# Mutating a nanobody against a stress-response A/B barrel protein

Our target was a stress-response A/B barrel domain-containing protein from Lachnospiraceae: MINHIVMWKLKDFAEGRTKDENIDLLINGYEELKKHIPQIKDAYIKKNIEPKDGNFDTILFTRFNNKEEMESYLNHPEHKKYSALCKKLREDRASVDFED

Our starting binder was a nanobody of 119 residues: QVQLVESGGGLVQPGGSLRLSCAASGSLRSLNLVGWYRQAPGEQRESVASMLGGDVTFYADSVKGRFTISRDNAKNTVALQMNSLKPEDTAVYYCHAMKFSSRGNVDYWGQGTQVTVSS

Structure prediction before any mutation:
Amino acid sequence: MINHIVMWKLKDFAEGRTKDENIDLLINGYEELKKHIPQIKDAYIKKNIEPKDGNFDTILFTRFNNKEEMESYLNHPEHKKYSALCKKLREDRASVDFED
Amino acid sequence: QVQLVESGGGLVQPGGSLRLSCAASGSLRSLNLVGWYRQAPGEQRESVASMLGGDVTFYADSVKGRFTISRDNAKNTVALQMNSLKPEDTAVYYCHAMKFSSRGNVDYWGQGTQVTVSS
């Protein structure tokens, strides 16, 4: 199994919305994206309960059967649209991939 | 509260086109996700097209390239242009919207409009 973890720190205001509004948009937007990418074995996105210095605002956990499915997901046109939205809204991103 | 009312359904021959419209009683600007679902008899309701944040669109694979979702915030309407219709597109089509909040999301559904594709 391949695990792909992404964290975002969002801008305070972007695209006519506050940070909290944009967090909600990304969380619910990911649930919509999942309907269009069957390669995802398991996935969830969560908000940080109380951001502190050095914390990020959200975490996305995705899991795939293998590296090929993860790369198909990363290259999926719908994923690219979602990623472009994230890029407009975030000020920082961190990620890690690991194998079980 | 938001009420959604669909229109534009009907009977059309294969290869034909229809344009569905959904009128909202409240502001569409406050709705973070708008879209269209469909349900054929004996089937589960399925997402057809959706629009996130006013500009990011998603489509079911079965309709991609044939259907186009659009939104007019001034007229408070969401439209679905359906081209190259096939018999398997026959279903009741529902307008759907969702308001996101930290306290929970609220779904709004229209009553549905029948689309029948038959020769």

The site was mostly helical, centred on target residues D24 to H36 and P77 to L85. It mixed hydrophobic side chains, such as L25 and L85, with polar and charged ones, such as N28, E32 and E78. Numbering here is sequential along each chain and follows no antibody scheme. Structures and outcomes alike were computed, and none was confirmed by experiment.

Each variant was compared with the best so far, which I'll call the working design. Residues belong to the binder unless I assign them to the target.

## L33→F/F100→N

In the starting design, L33 in CDR1 rested against target E32, and F100 in CDR3 covered target D24, L25 and N28. On this prediction, L33→F/F100→N would make binding far weaker. No reliable bound arrangement emerged. Crowding at 33 or loss of the ring at 100 could have been responsible.

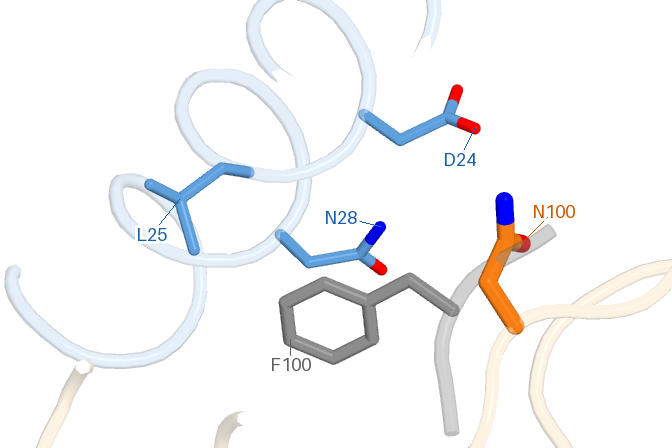
F100→N overlaid on the earlier pose near target D24, L25 and N28, with the old side chain gray, the new one orange and target residues blue. Throughout, dashed lines are the polar contacts of just the one model drawn; the text follows the consensus of the predictions, so the two can differ.

## L33→Y/L52→Y/Y59→F

L33 touched target E32, while in CDR2, L52 lay against target L25, G29 and L85, and the Y59 backbone hydrogen-bonded to target H36. This variant was predicted to bind far less tightly than the working design. Its placement was uncertain, perhaps because two tyrosines could not fit where leucines had been.

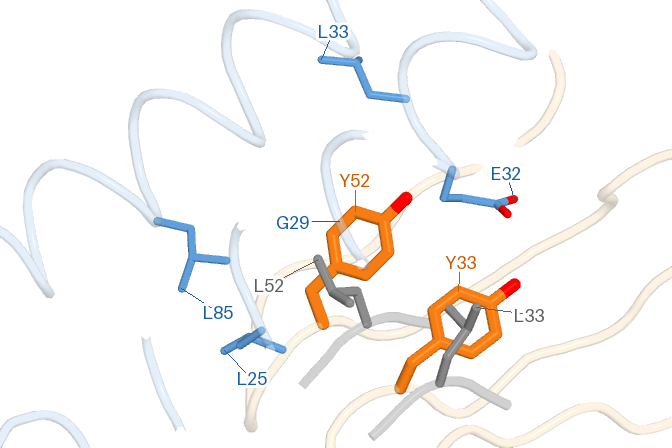
L52→Y and L33→Y with target L25, G29, E32, L33 and L85.

## M98→S/F100→H

In CDR3, M98 had no lasting target contact, and F100 lay over target D24, L25 and N28. Now, with M98→S/F100→H, predicted binding got better, and this became the working design.

Both S98 and the H100 backbone hydrogen-bonded to target N28, while the histidine sat against target D24, I27 and N28. Elsewhere, framework Y37 gained a hydrogen bond to target E32, though N105 lost its bond to target N28 and Y59 its bond to target H36. An asparagine amide both donates and accepts hydrogen bonds, so polar partners plausibly suited it, but neither mutation could be credited alone.

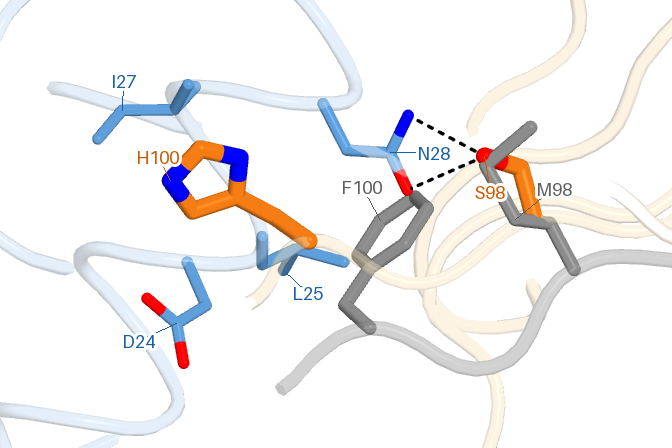
F100→H and M98→S with target D24, L25, I27 and N28.

## S98→T

S98 hydrogen-bonded to target N28, and threonine kept the hydroxyl while adding a methyl. When introduced, S98→T impaired predicted binding. T98 only grazed target N28, and Y37 lost its bond to target E32. The branch may have kept the hydroxyl from lining up, and serine stayed.

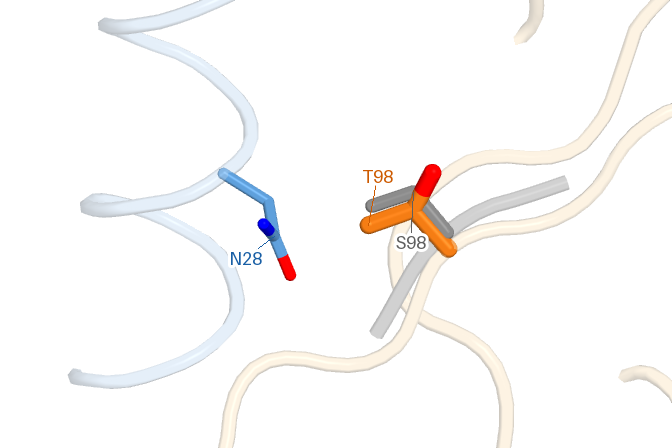
S98→T beside target N28.

## T57→K/K99→L/H100→Y

All three old residues made backbone hydrogen bonds, T57 to target K81, and K99 and H100 to target N28. By the prediction, this variant probably bound less strongly. K57 kept its backbone bond and Y100 still covered target D24, I27 and N28, but both backbone bonds to target N28 disappeared. The new side chains may have shifted CDR3, which is one way a mutation can break a backbone contact.

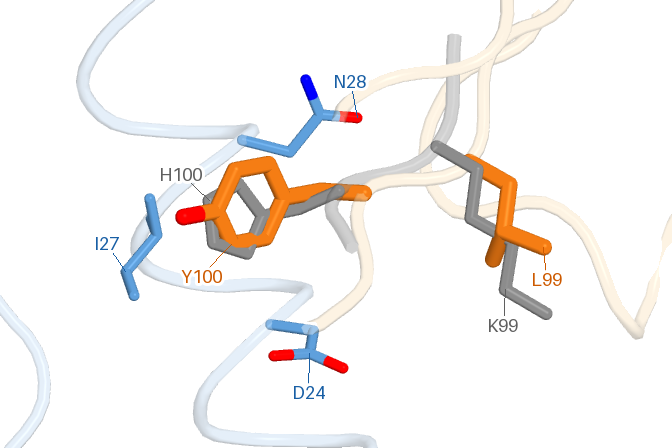
H100→Y and K99→L with target D24, I27 and N28.

## G53→D/F58→I

In CDR2, G53 brushed target R17 and L25, and F58 leaned on target L33, E78 and Y82. On this prediction, G53→D/F58→I would leave binding about the same, so the working design stood. D53 formed a salt bridge with target R17, and I58 met target E32, L33 and H36. However, L52 lost touch with target Y82 and L85, so gains and losses may have cancelled.

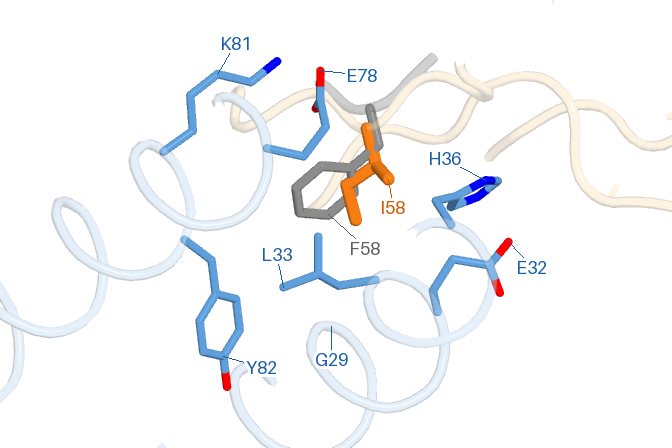
F58→I with target G29, E32, L33, H36, E78, K81 and Y82.

## L28→I/G53→L/S102→R

Neither L28 in CDR1 nor S102 in CDR3 consistently reached the target, and G53 only skimmed target R17 and L25. This variant was computed to bind far less tightly than the working design. I28 and R102 found no steady partner. L53 settled against target L25, but L52 again left target Y82 and L85. A side chain at 53 may have displaced its neighbour, though the other mutations could also have mattered.

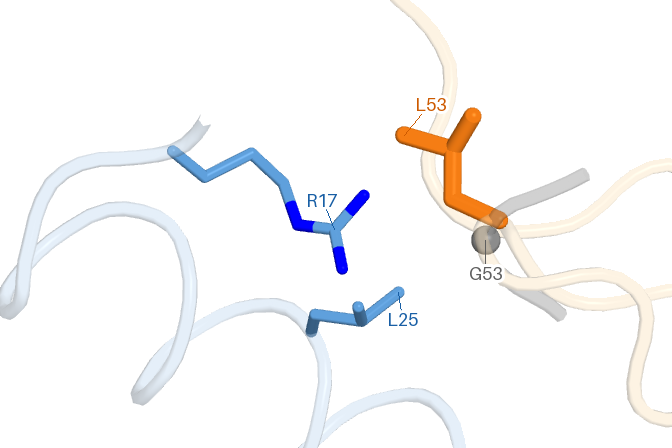
G53→L beside target R17 and L25.

## S50→T

S50 in CDR2 lay against target E32 and hydrogen-bonded to it. When it came to S50→T, predicted binding stayed about where it was. Threonine preserved both interactions, suggesting that this position, unlike 98, had room for an extra methyl. The working design kept serine.

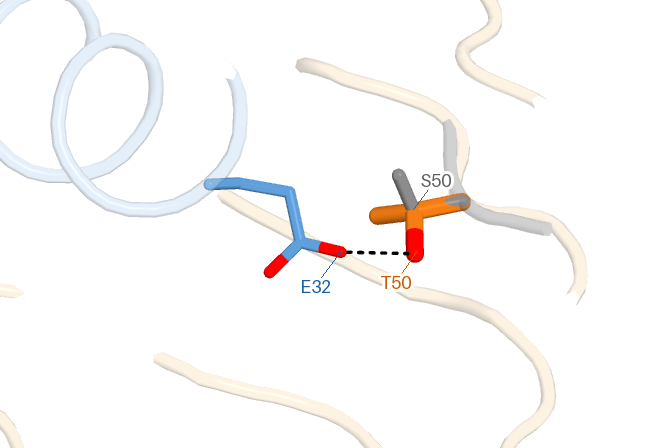
S50→T beside target E32.

## V56→D/F58→Y

V56 in CDR2 rested on target K81 and L85, and F58 on target L33, E78 and Y82. Introduced together, V56→D/F58→Y greatly impaired modelled binding. D56 scarcely reached target L85, Y58 traded target Y82 for target E32, and L52 lost target Y82 and L85. A carboxylate probably suited this hydrophobic patch poorly, although the tyrosine's hydroxyl may have contributed.

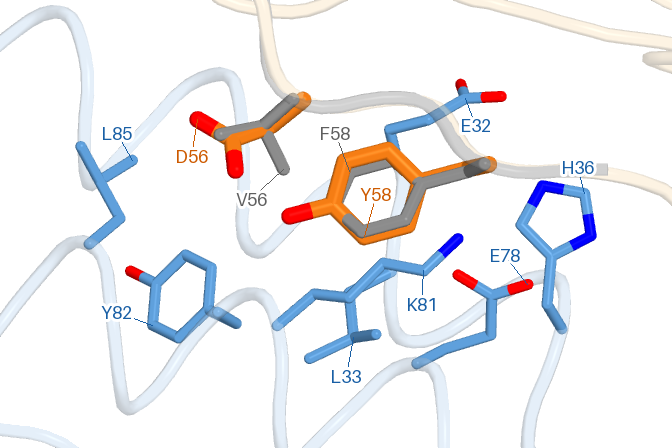
F58→Y and V56→D with target E32, L33, H36, E78, K81, Y82 and L85.

## S98→L

Here S98, a hydrogen-bond partner of target N28, became a larger, nonpolar residue. The S98→L variant probably bound far less strongly, according to the prediction. Leucine touched target N28 but offered no hydroxyl, and the K99 backbone lost its bond to that residue too. Nonpolar contact apparently could not replace those hydrogen bonds.

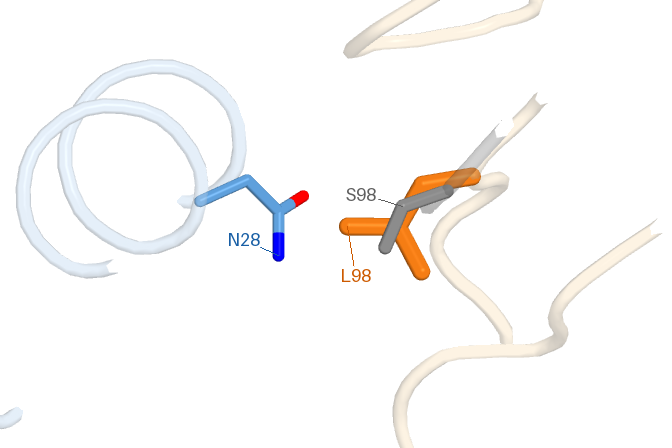
S98→L beside target N28.

## F58→T/H100→K

F58 contacted target L33, E78 and Y82, while H100 covered target D24, I27 and N28. On this prediction, F58→T/H100→K would make binding much weaker. T58 hydrogen-bonded to target E78, and K100 kept the backbone bond to target N28 while reaching target E31. Yet position 58 lost target L33 and Y82, and both L52 and V56 lost target L85. The new polar contacts seemingly did not repay the lost hydrophobic ones.

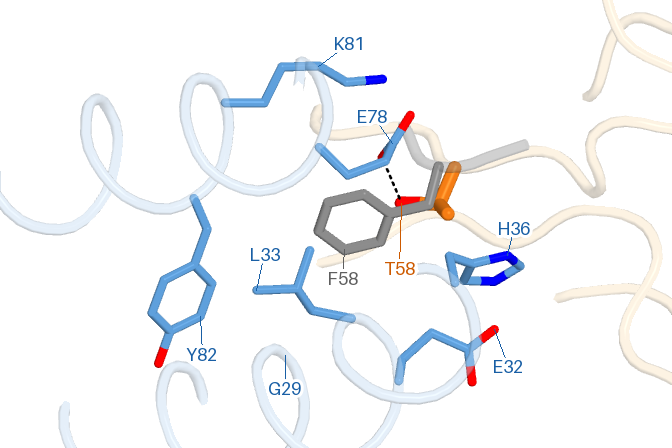
F58→T with target G29, E32, L33, H36, E78, K81 and Y82.

## G53→R/T57→S/Y59→G

G53 lightly touched target R17 and L25, while the T57 and Y59 backbones bonded to target K81 and E78, respectively. This variant was predicted to bind far less tightly than the working design, and it could not be placed with confidence. Arginine may have been repelled by target R17, or glycine may have loosened the strand, but there were no contacts to check.

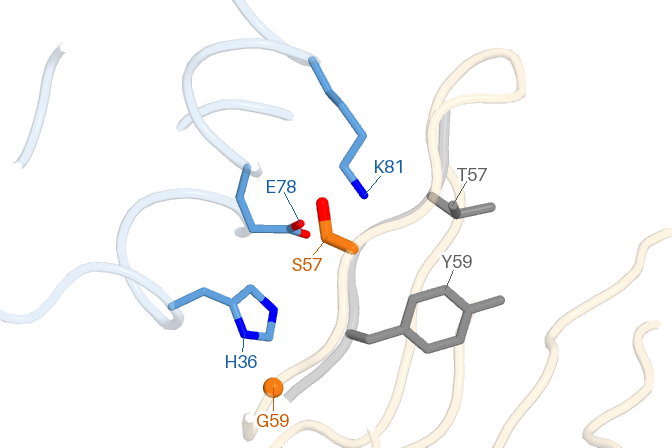
T57→S and Y59→G overlaid on the earlier pose near target H36, E78 and K81.

## F58→I

This time F58, lying against target L33, E78 and Y82, became isoleucine on its own. Now predicted binding got better, and F58→I joined the working design.

I58 sat against target H36, Y37 added contact with target E32, and T57 gained another hydrogen bond to target K81. A smaller, still hydrophobic side chain may have let its neighbours settle closer. L52 also kept target Y82 and L85. Comparison with G53→D/F58→I suggested that the aspartate had cancelled this benefit despite its salt bridge.

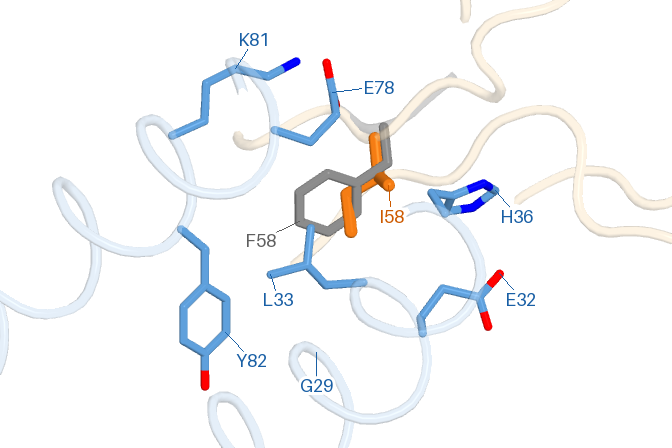
F58→I among target G29, E32, L33, H36, E78, K81 and Y82.

## R29→S/S101→N/N105→I

R29 in CDR1 and S101 in CDR3 had no steady partners on the target, and N105 only grazed target N28 and E31. When introduced, R29→S/S101→N/N105→I improved predicted binding, and all three mutations were carried forward.

I105 lay against target N28 and E31, N101 brushed target D24, and H100 gained a hydrogen bond to that aspartate. S29 made no lasting contact. A closer fit of CDR3 along the helix was a plausible reason, though no variant separated the three mutations.

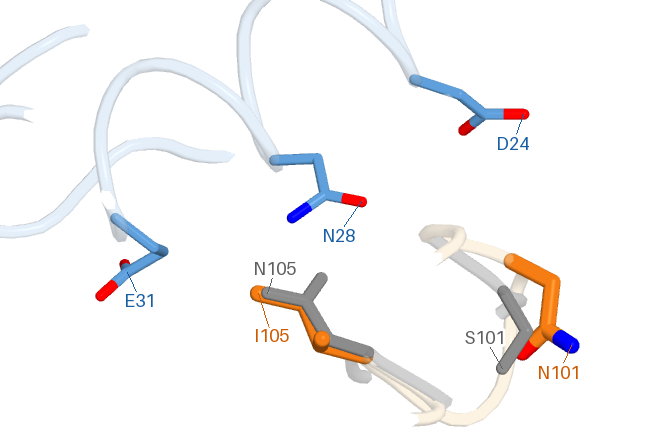
N105→I and S101→N with target D24, N28 and E31.

## T57→I/S98→Q

T57 now hydrogen-bonded to target K81 through both backbone and side chain, and S98 bonded to target N28. By the computation, this variant probably bound far less strongly. No dependable complex emerged. Isoleucine removed a hydroxyl, and glutamine, though polar, may have been too long for position 98.

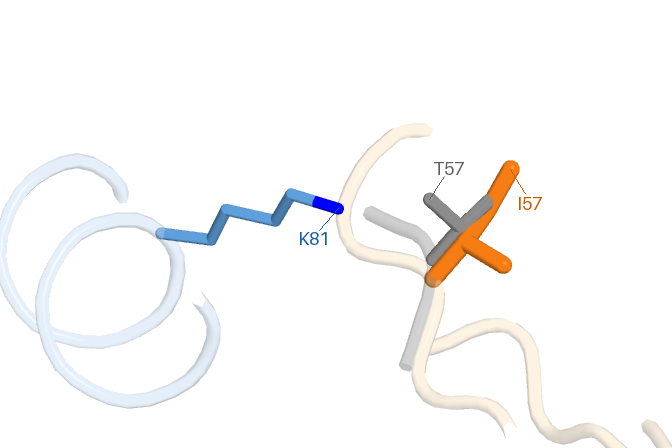
T57→I beside target K81.

## K99→G

K99 hydrogen-bonded to target N28 through its backbone. On this prediction, K99→G would make binding weaker. G99 lost that bond and barely reached target N28, and a new bond from N32 to the same residue did not make up for it. Glycine's flexibility may have let the loop drift, and lysine stayed.

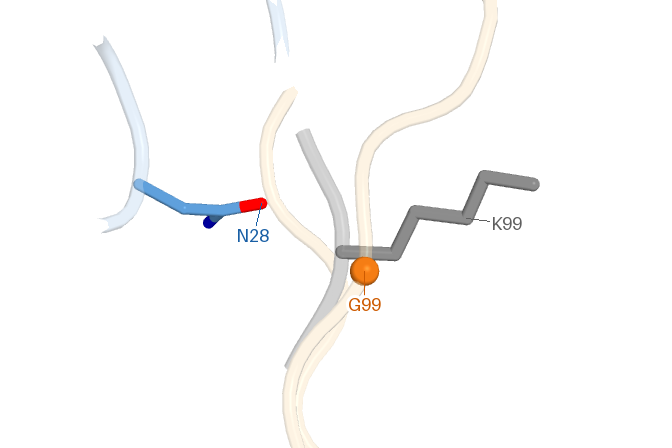
K99→G beside target N28.

## S50→R/S98→R

These serines both made hydrogen bonds, S50 to target E32 and S98 to target N28. The double-arginine variant was predicted to bind far less tightly than the working design. Its position on the target was unresolved. Despite the acidic target residues nearby, there was probably too little room for such long side chains.

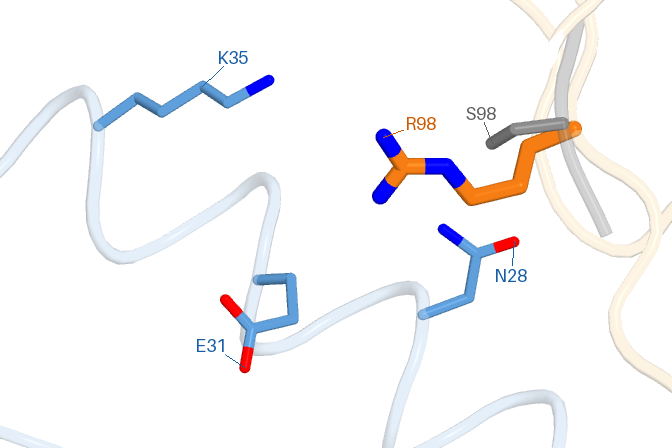
S98→R overlaid on the earlier pose near target N28, E31 and K35.

## I58→D

I58 rested against target H36. When it came to I58→D, predicted binding got far worse, and isoleucine stayed. No trustworthy bound structure was found. A likely reason was that aspartate removed hydrophobic surface while bringing negative charge near target E32 and E78.

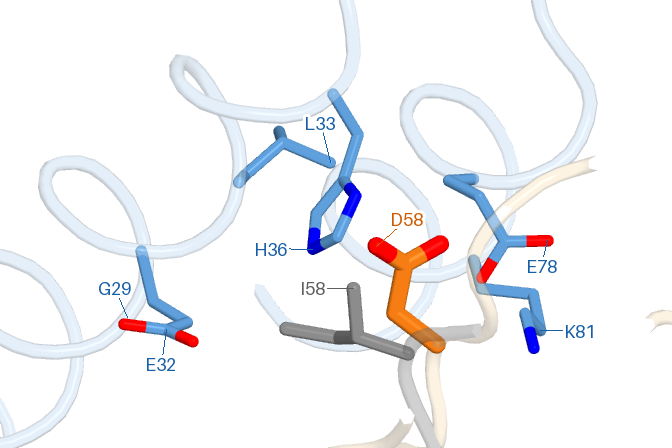
I58→D overlaid on the earlier pose near target G29, E32, L33, H36, E78 and K81.

## R29→S/F58→I/M98→S/F100→H/S101→N/N105→I

The best design overall carried these six mutations, had a confidently modelled interface, and was predicted to bind far better than the start: QVQLVESGGGLVQPGGSLRLSCAASGSLSSLNLVGWYRQAPGEQRESVASMLGGDVTIYADSVKGRFTISRDNAKNTVALQMNSLKPEDTAVYYCHASKHNSRGIVDYWGQGTQVTVSS

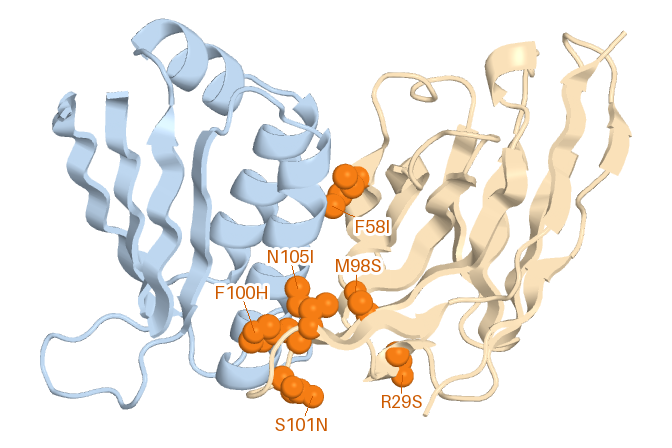
The final complex, with the target pale blue, the binder pale orange and side chains that differ from the start shown as orange spheres.

So what did this target want from a binder? Around target N28, the predictions favored hydrogen bonds from a small serine at 98 and from the backbones of K99 and H100. H100 also engaged target D24, and I105 lay over target N28 and E31, though neither was tested alone.

In CDR2, they favored compact hydrophobic side chains: L52 and V56 on the patch around target L85, and I58 against target H36. Polar contacts completed the interface. The hydroxyls of Y37, S47 and S50 met target E32, with threonine about as good at 50. T57 bonded to target K81, and K64 and the Y59 backbone held target E78.

The predictions disfavored every larger replacement tried for S98, glycine at 99, and aspartate at 58. With less certainty, because the mutations came in groups, they also argued against aromatic rings at 33 and 52, negative charge at 56, and replacing G53. Across the variants, they favored preserving both the hydrogen bonds to target N28 and the hydrophobic cover over target Y82 and L85, since no variant that gave up that cover or the bonds from positions 98 to 100 came out ahead.